The target is a DUF6265 domain-containing protein from Burkholderiales.

Target sequence: MKAIATLLPLLLAVTSATAQADPFAPVAWMAGCWAQQNREAGSVEQWMAPAGGLMLGMSRTLKNGRVIEFEFMQIRAEPDGQLSYVAQPQGRPPTVFKLLRRGENEAVFENAAHDFPQRVIYRLAAPDQLAARIEGERKGQPRGIDFAMRRVPCP

Starting minibinder sequence: PNLFLDYATPSELEQMDQVFGVLNAKGITDEAAKSKGMQDFFFNLAIHGGDDAKFAEFLAELKQ

The predicted pose of the binder on its target:
């Protein structure tokens, strides 16, 4: 009599935590509240943290106690995994700039078909210093405008 | 940041180029000072919609 021992295979559920690249890693450092430098108090830019494939943003500039401009913005993860910067200055129809390049603390978005600007750039120059820039070329000449901002507590 | 120039007319973009020209002619080499001058133009444009008289006032003050 030969006893056949049936080995029951132990099914180890190996849950691989595949390290997925966070599509918002290039821009998540923009989240927070930012005071516009050299502008009246209450002139701010604000970004929500990324959630659900989206970062919402807004800005407002005051002069003499009045709003003189505002902007709605989004950063979206598109179906192809590319980030888009969606700008609505004064609530106007959106203009879309696609992520062109990234660094550790820099994101460059481009719409090369625009006359001006062709690029929107954000750089975290220090933990409390956000440097925004719009730039492009006009008639073969480089043009750029910087917007320096300081981190402040969110209300 | 403020992308209002994204909707600028060809005439308003020519105004922008004139402001860059004035800042360069003044010998302003500091990037923060140039950007402030350009931001001030942008806000003038956002307030006044490219009005020629308001631009002429802005440009005259900038040249001082």
């Amino acid at each position: 009599m030969k006893a056949i021992a049936t080995l029951l295979p132990l099914l180890l559920a190996v849950t691989s935590a595949t390290a997925q690249a966070d599509p918002f890693a290039p821009v998540a450092w923009m989240a927070g509240c930012w005071a516009q430098q050299n502008r009246e108090a209450g002139s701010v830019e604000q970004w929500m943290a990324p959630a659900g494939g989206l970062m919402l943003g807004m800005s407002r500039t005051l002069k003499n106690g009045r709003v003189i401009e505002f902007e709605f913005m989004q950063i979206r993860a598109e179906p192809d995994g590319q980030l888009s910067y969606v700008a609505q200055p004064q609530g106007r129809p959106p203009t879309v700039f696609k992520l062109l390049r990234r660094g550790e603390n820099e994101a460059v978005f481009e719409n090369a078909a625009h006359d001006f600007p062709q690029r929107v750039i954000y750089r975290l120059a220090a933990p409390d210093q956000l440097a925004a820039r719009i730039e492009g070329e006009r008639k073969g000449q480089p043009r750029g405008i910087d917007f320096a901002m300081r981190r402040v507590p969110c209300p | 940041p403020n992308l209002f120039l994204d909707y600028a007319t060809p005439s308003e973009l020519e105004q922008m180029d004139q402001v860059f020209g004035v800042l360069n002619a003044k010998g302003i080499t500091d990037e923060a000072a140039k950007s402030k001058g350009m931001q001030d133009f942008f806000f003038n444009l956002a307030i006044h919609g490219g009005d020629d008289a308001k631009f002429a006032e802005f440009l005259a003050e900038l040249k001082q």

All structures and binding effects described here are computed predictions, not measurements.

The first design combines F20D/Q39R. Binder F20, in helix 1, lies against target R143 and I145, while binder Q39, in helix 2, touches target F147 and hydrogen-bonds to target R39 and the D146 backbone. With this pair, modelled binding drops. The variant cannot be placed reliably on the target. Losing the ring or bringing a positive charge near target R39 could be responsible, but the effects cannot be separated. The starting sequence remains the baseline.

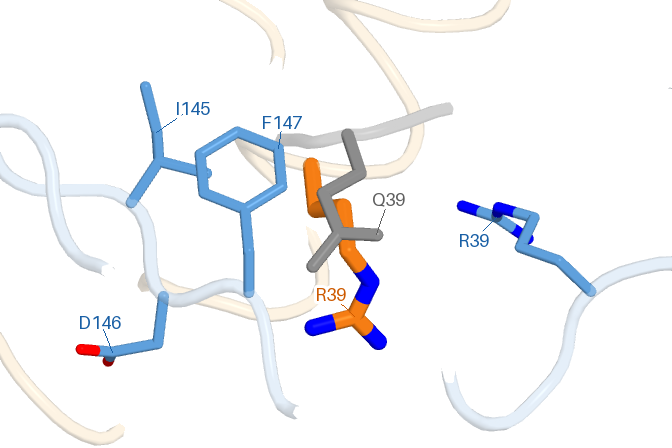
Q39R, with the old side chain in gray, the new one in orange and target R39, I145, D146 and F147 in blue. Only one of the repeated predictions is pictured each time, with dashes for its possible hydrogen bonds; the description keeps to bonds found in a majority of the models.

D6A changes an aspartate in the binder's N-terminal loop that rests against target T95 and H114. The predicted outcome is a gain in binding. Alanine keeps the T95 contact, and binder L3 and Y7 now lean on target Y85 and P93, respectively. Removing a charge that is costly to shield from water may let the loop settle more closely. D6A joins the baseline.

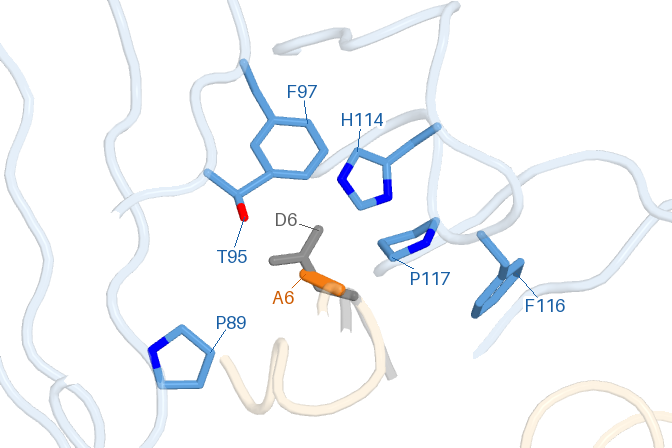
D6A among target T95, F97, H114, F116 and P117.

Y7F removes the hydroxyl from a binder loop tyrosine that touches target P89, R92 and P93 and hydrogen-bonds to the P93 backbone. This design is expected to bind about as well as the baseline. Phenylalanine loses the hydrogen bond but keeps the same neighbours, suggesting that the ring matters more than the hydroxyl. Y7 stays.

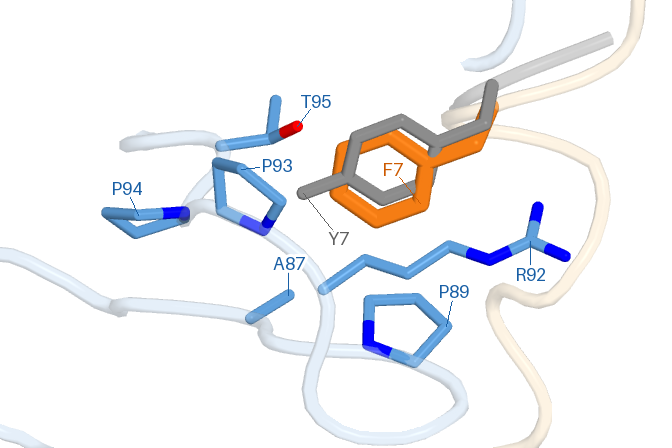
Y7F beside target P89, R92, P93 and T95.

F20L puts a smaller, branched side chain in place of the binder ring that covers target R143 and I145. When it is tried, computed binding falls sharply, and no dependable bound arrangement emerges. Hydrophobicity alone appears insufficient: a broad, flat ring may be needed to span the arginine and isoleucine. That would also fit the earlier loss with F20D/Q39R. The baseline keeps F20.

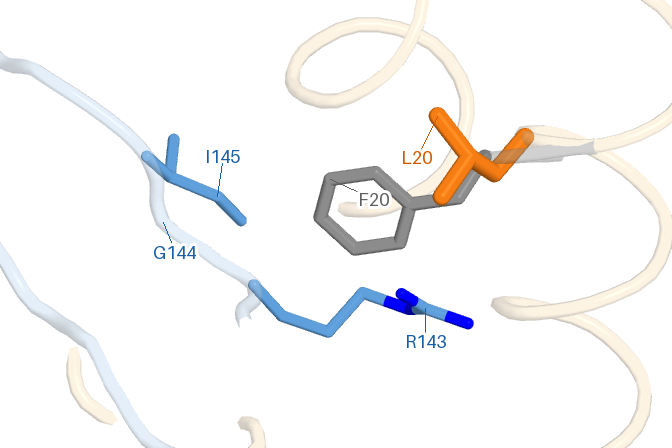
F20L with target R143, G144 and I145.

D17Q neutralizes an aspartate in binder helix 1 that lies along target R138 and forms salt bridges with R138 and R143. The result is a large predicted loss of binding. The complex is too uncertain for new contacts to be read. Glutamine can hydrogen-bond but cannot balance the arginines' charge, which probably accounts for the loss. D17 is retained.

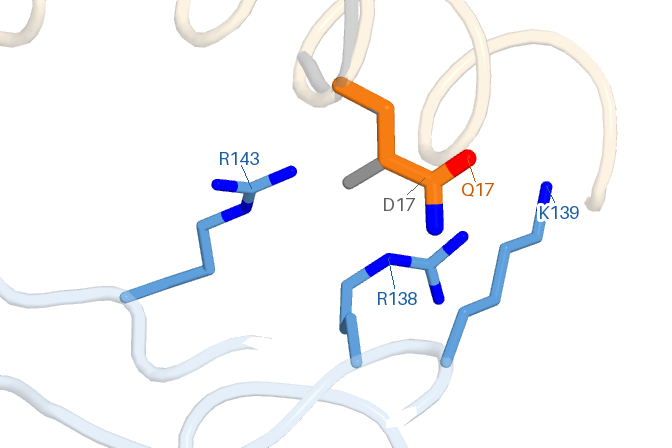
D17Q, laid onto the earlier design's pose, with target R138, K139 and R143.

M16V shortens a methionine in binder helix 1 that reaches target F116 and R138. This binder is predicted to hold the target far more loosely. Valine makes no consistent contact with the target. It is probably too short to cross the gap, and its branching next to the backbone is also less suited to a helix. M16 stays in place.

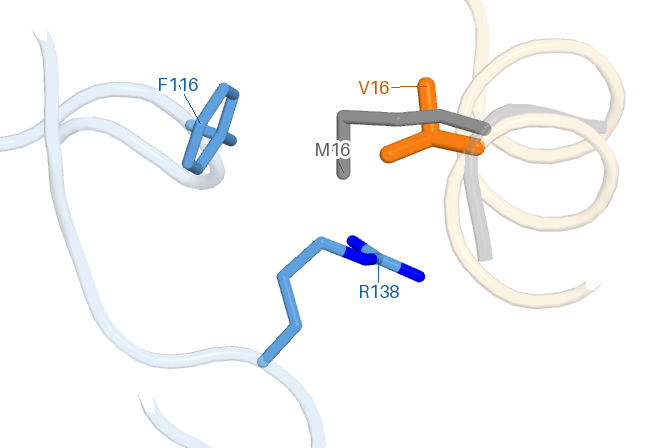
M16V facing target F116 and R138.

E31D shortens an acidic side chain in binder helix 2 that sits near the similarly charged target D146. With this substitution, modelled binding holds steady. The aspartate is still close to D146, so any repulsion presumably persists. The baseline keeps E31.

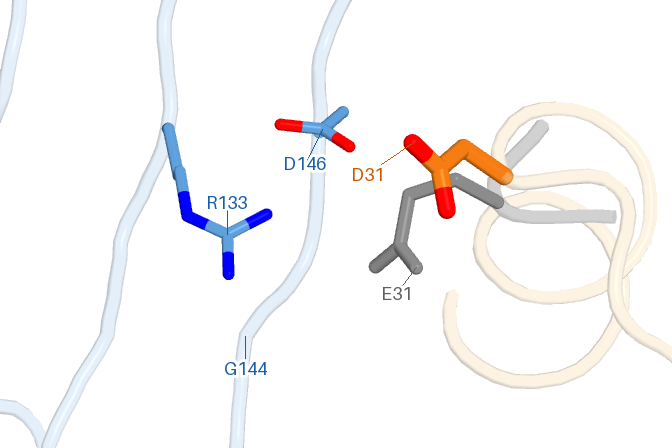
E31D near target R133, G144 and D146.

L13D introduces a charge in binder helix 1, where leucine rests against target D115 and R138. The computed outcome is a large loss of binding, with no trustworthy placement of the binder. Although an acid might seem a match for R138, it would also approach D115 and remove nonpolar surface, and either effect could be costly. L13 is kept.

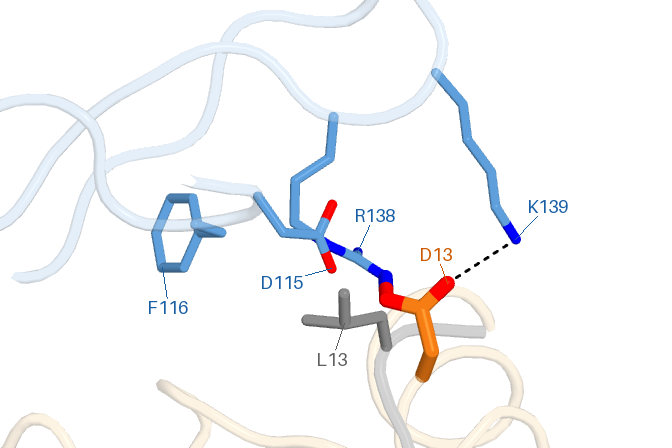
L13D with target D115, F116, R138 and K139.

F43D introduces a charge in binder helix 2, where phenylalanine lies against target R39, T61, I68 and E69. This design is predicted to bind far more tightly. Aspartate forms salt bridges with target R39 and K63 and still touches I68. Elsewhere, binder D17 loses its salt bridge to target R143, and binder Q39 its hydrogen bond to target R39. The basic side chains around binder position 43 seem to suit a carboxylate much better than a ring, enough to outweigh those losses. F43D is carried forward with D6A.

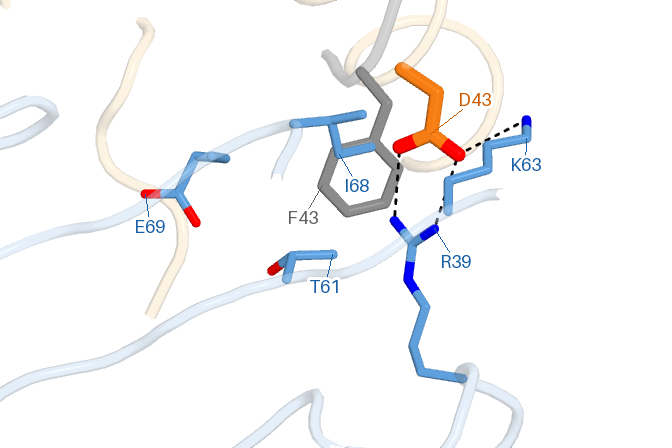
F43D among target R39, T61, K63, I68 and E69.

F4R replaces a binder loop phenylalanine that touches target Q90. With arginine there, computed binding rises. The new side chain only grazes target E71 and P89, so its own contacts do not readily explain the gain. Binder P1 and A6 pick up contacts with target I134 and T95, respectively, and binder D17 regains its bridge to target R143, while binder F42 loses touch with target I134. A small shift in how the binder sits may contribute. F4R enters the baseline.

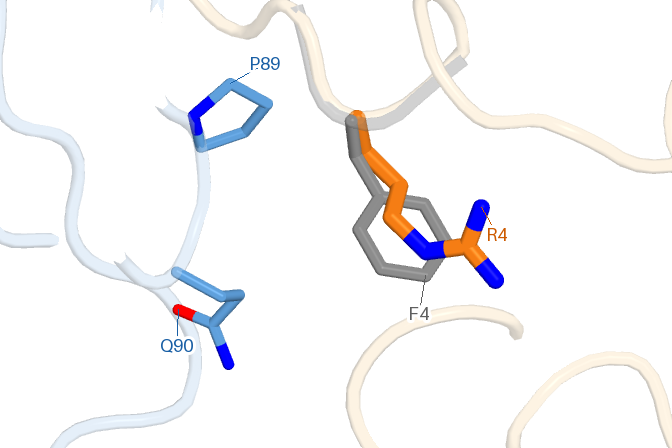
F4R beside target P89 and Q90.

N24D/F42L alters both binder helices. N24, in helix 1, has no lasting target contact, and F42, in helix 2, lies against target I145 and F147. The outcome is a predicted gain in binding. Binder D24 forms a salt bridge with target R143, while L42 keeps only the F147 contact. Binder D17 trades its bridge to target R143 for one to K139 and lies less closely along R138, and binder I47 meets target I68. Fuller pairing of the target's basic patch is a plausible reason, though neither substitution is tested alone. Both join the baseline.

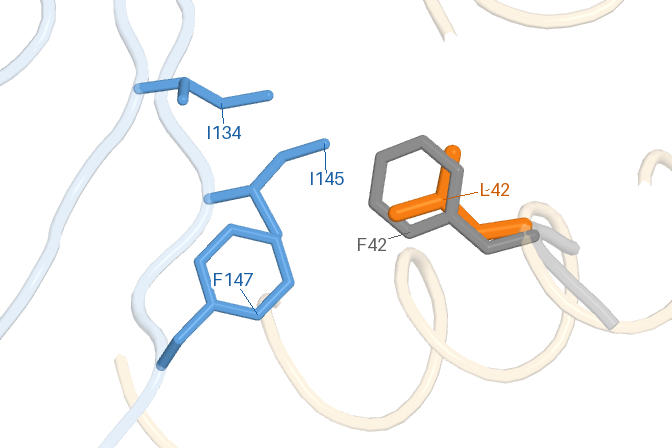
F42L with target I134, I145 and F147.

L3I moves the branch point of a binder loop leucine that nestles among target Y85, A87, P117, V120 and I134, with its backbone hydrogen-bonded to target E71. The design is expected to bind much like the baseline. Isoleucine keeps that bond, but its side chain touches only target A87 and P89. Binder A6 shifts its backbone hydrogen bond from target H114 to F116, binder Y7 bonds to the target T95 backbone, and binder R4 approaches the like-charged target R92. The loop seems to adjust, with gains offsetting losses. L3 stays.

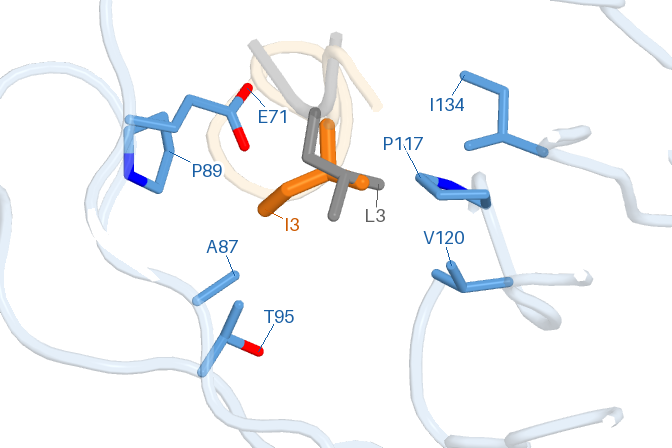
L3I among target E71, A87, P89, P117, V120 and I134.

P1V/L3N makes that same binder leucine polar and replaces the terminal proline, which touches target V120, Y122, A132, I134 and F147. With this pair, modelled binding is essentially unchanged. Valine keeps Y122, A132 and F147 and adds backbone hydrogen bonds to target E45 and Y122. Asparagine retains the backbone bond to target E71, touches E71 and A87, and hydrogen-bonds through its side chain to E71 and Y85. These polar links may compensate for lost nonpolar contact. Neither substitution is adopted.

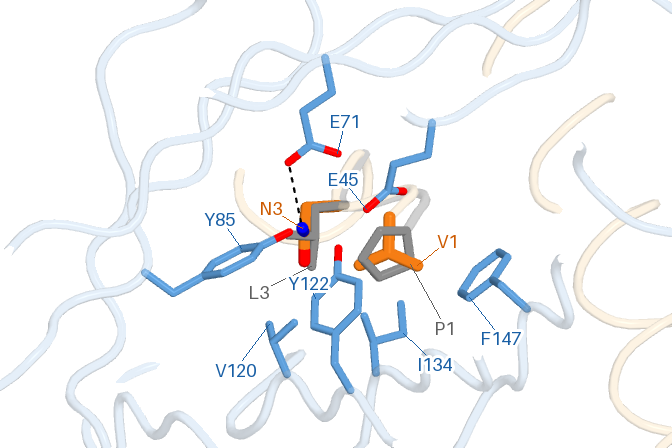
P1V/L3N with target E45, E71, Y85, V120, Y122 and F147.

L3M offers a longer, more flexible side chain to the target pocket where binder L3 meets Y85, A87, P117, V120 and I134. The computed outcome is no real change in binding. Methionine keeps the backbone bond to target E71 and contacts E71, A87, P89, F97, P117 and V120. Every variant at this position preserves that bond, which may help explain the tolerance for different side chains. The baseline keeps leucine.

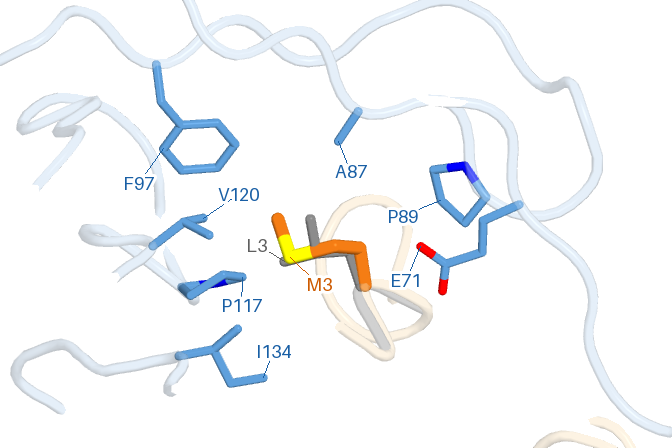
L3M among target E71, A87, P89, F97, P117 and V120.

M38L/L42I exchanges nonpolar residues in binder helix 2, where M38 touches target I145 and L42 touches target F147. This binder is predicted to match the baseline. L38 maintains the I145 contact, while I42 only brushes I145 and F147. Binder D17 settles against target R138, and binder L3 loses target A87. This surface appears to accept some variation in aliphatic shape. The pair is not carried forward.

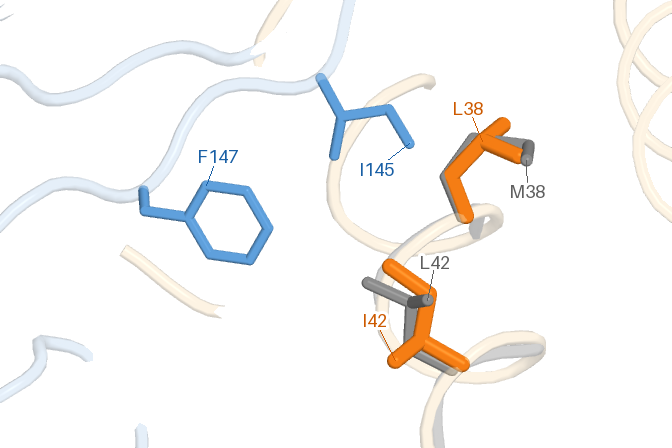
M38L/L42I facing target I145 and F147.

I47H places a polar ring in binder helix 2, where isoleucine rests on target I68. When it is tried, computed binding stays level. Histidine makes only glancing contact with target K63 and I68, and binder D17 again lies along target R138. The isoleucine's contact probably contributes little. I47 remains.

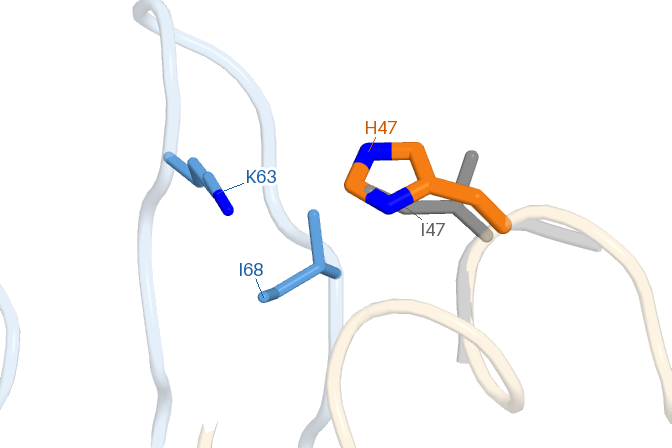
I47H near target K63 and I68.

P1V, now on its own, replaces the binder proline seated against target V120, Y122, A132, I134 and F147. The result is no appreciable change in predicted binding. Valine again gives up V120 and I134 while its backbone hydrogen-bonds to target E45 and Y122, and binder L3 gains target F97. The new bonds may roughly repay the lost packing. P1 is kept.

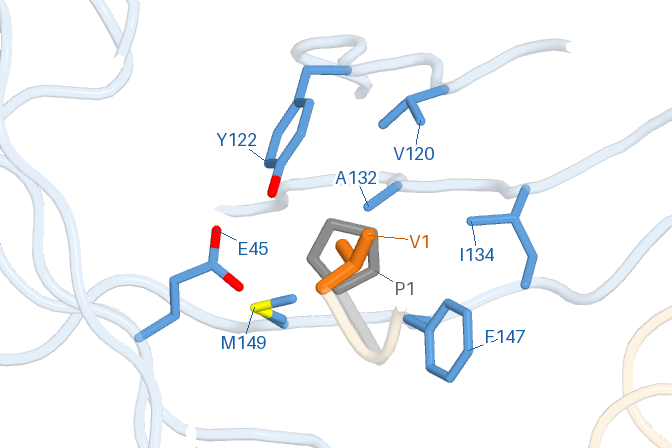
P1V with target E45, V120, Y122, A132, I134 and F147.

A6T enlarges the binder loop alanine that touches target T95 and makes a backbone hydrogen bond to target H114. The design is expected to bind about as tightly as the baseline. Threonine keeps both interactions and reaches target F97 and P117, but binder L3 loses target P117 and V120, so the changes may cancel. A small, uncharged residue seems sufficient here, and A6 stays.

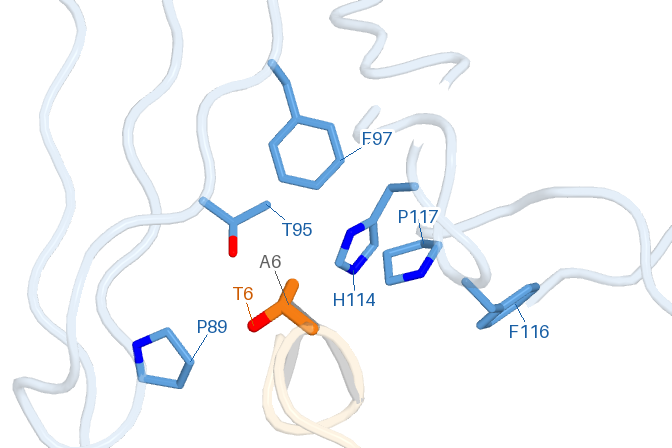
A6T among target T95, F97, H114 and P117.

The best design overall carries F4R/D6A/N24D/F42L/F43D. It is predicted to bind far better than the starting sequence, and its interface is modelled with confidence.

Final sequence: PNLRLAYATPSELEQMDQVFGVLDAKGITDEAAKSKGMQDFLDNLAIHGGDDAKFAEFLAELKQ

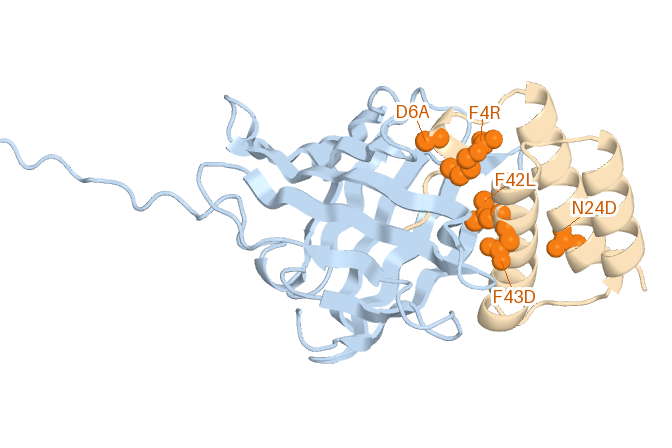
The whole final complex, with the target in pale blue, the binder in pale orange and the side chains that differ from the start as orange spheres.

The predictions favor a binder whose helix 1 combines nonpolar packing with negative charge. Binder L13 and the long M16 cover the target surface around D115, F116 and R138, aromatic F20 lies across target R143 and I145, and acidic D17 pairs with target R138 and K139. An acid at binder position 13, valine at 16, glutamine at 17 and leucine at 20 each bring a large predicted loss and are best avoided. Binder E14 and D24 add salt bridges to the same basic patch, although E14 is never varied and D24 is favored only as tested together with L42.

On helix 2, the predictions strongly favor aspartate over phenylalanine at binder position 43, facing target R39 and K63. Aliphatic residues at binder positions 38 and 42 cover target I145 and F147 with some latitude in shape, and position 47 accepts histidine. Arginine at binder position 39 remains suspect, though its effect is not isolated.

The binder's N-terminal loop is more forgiving. The predictions favor a small, neutral residue over aspartate at position 6 and arginine over phenylalanine at position 4. They accept tyrosine or phenylalanine at 7, proline or valine at 1, and several side chains at 3, all of which preserve the backbone hydrogen bond to target E71.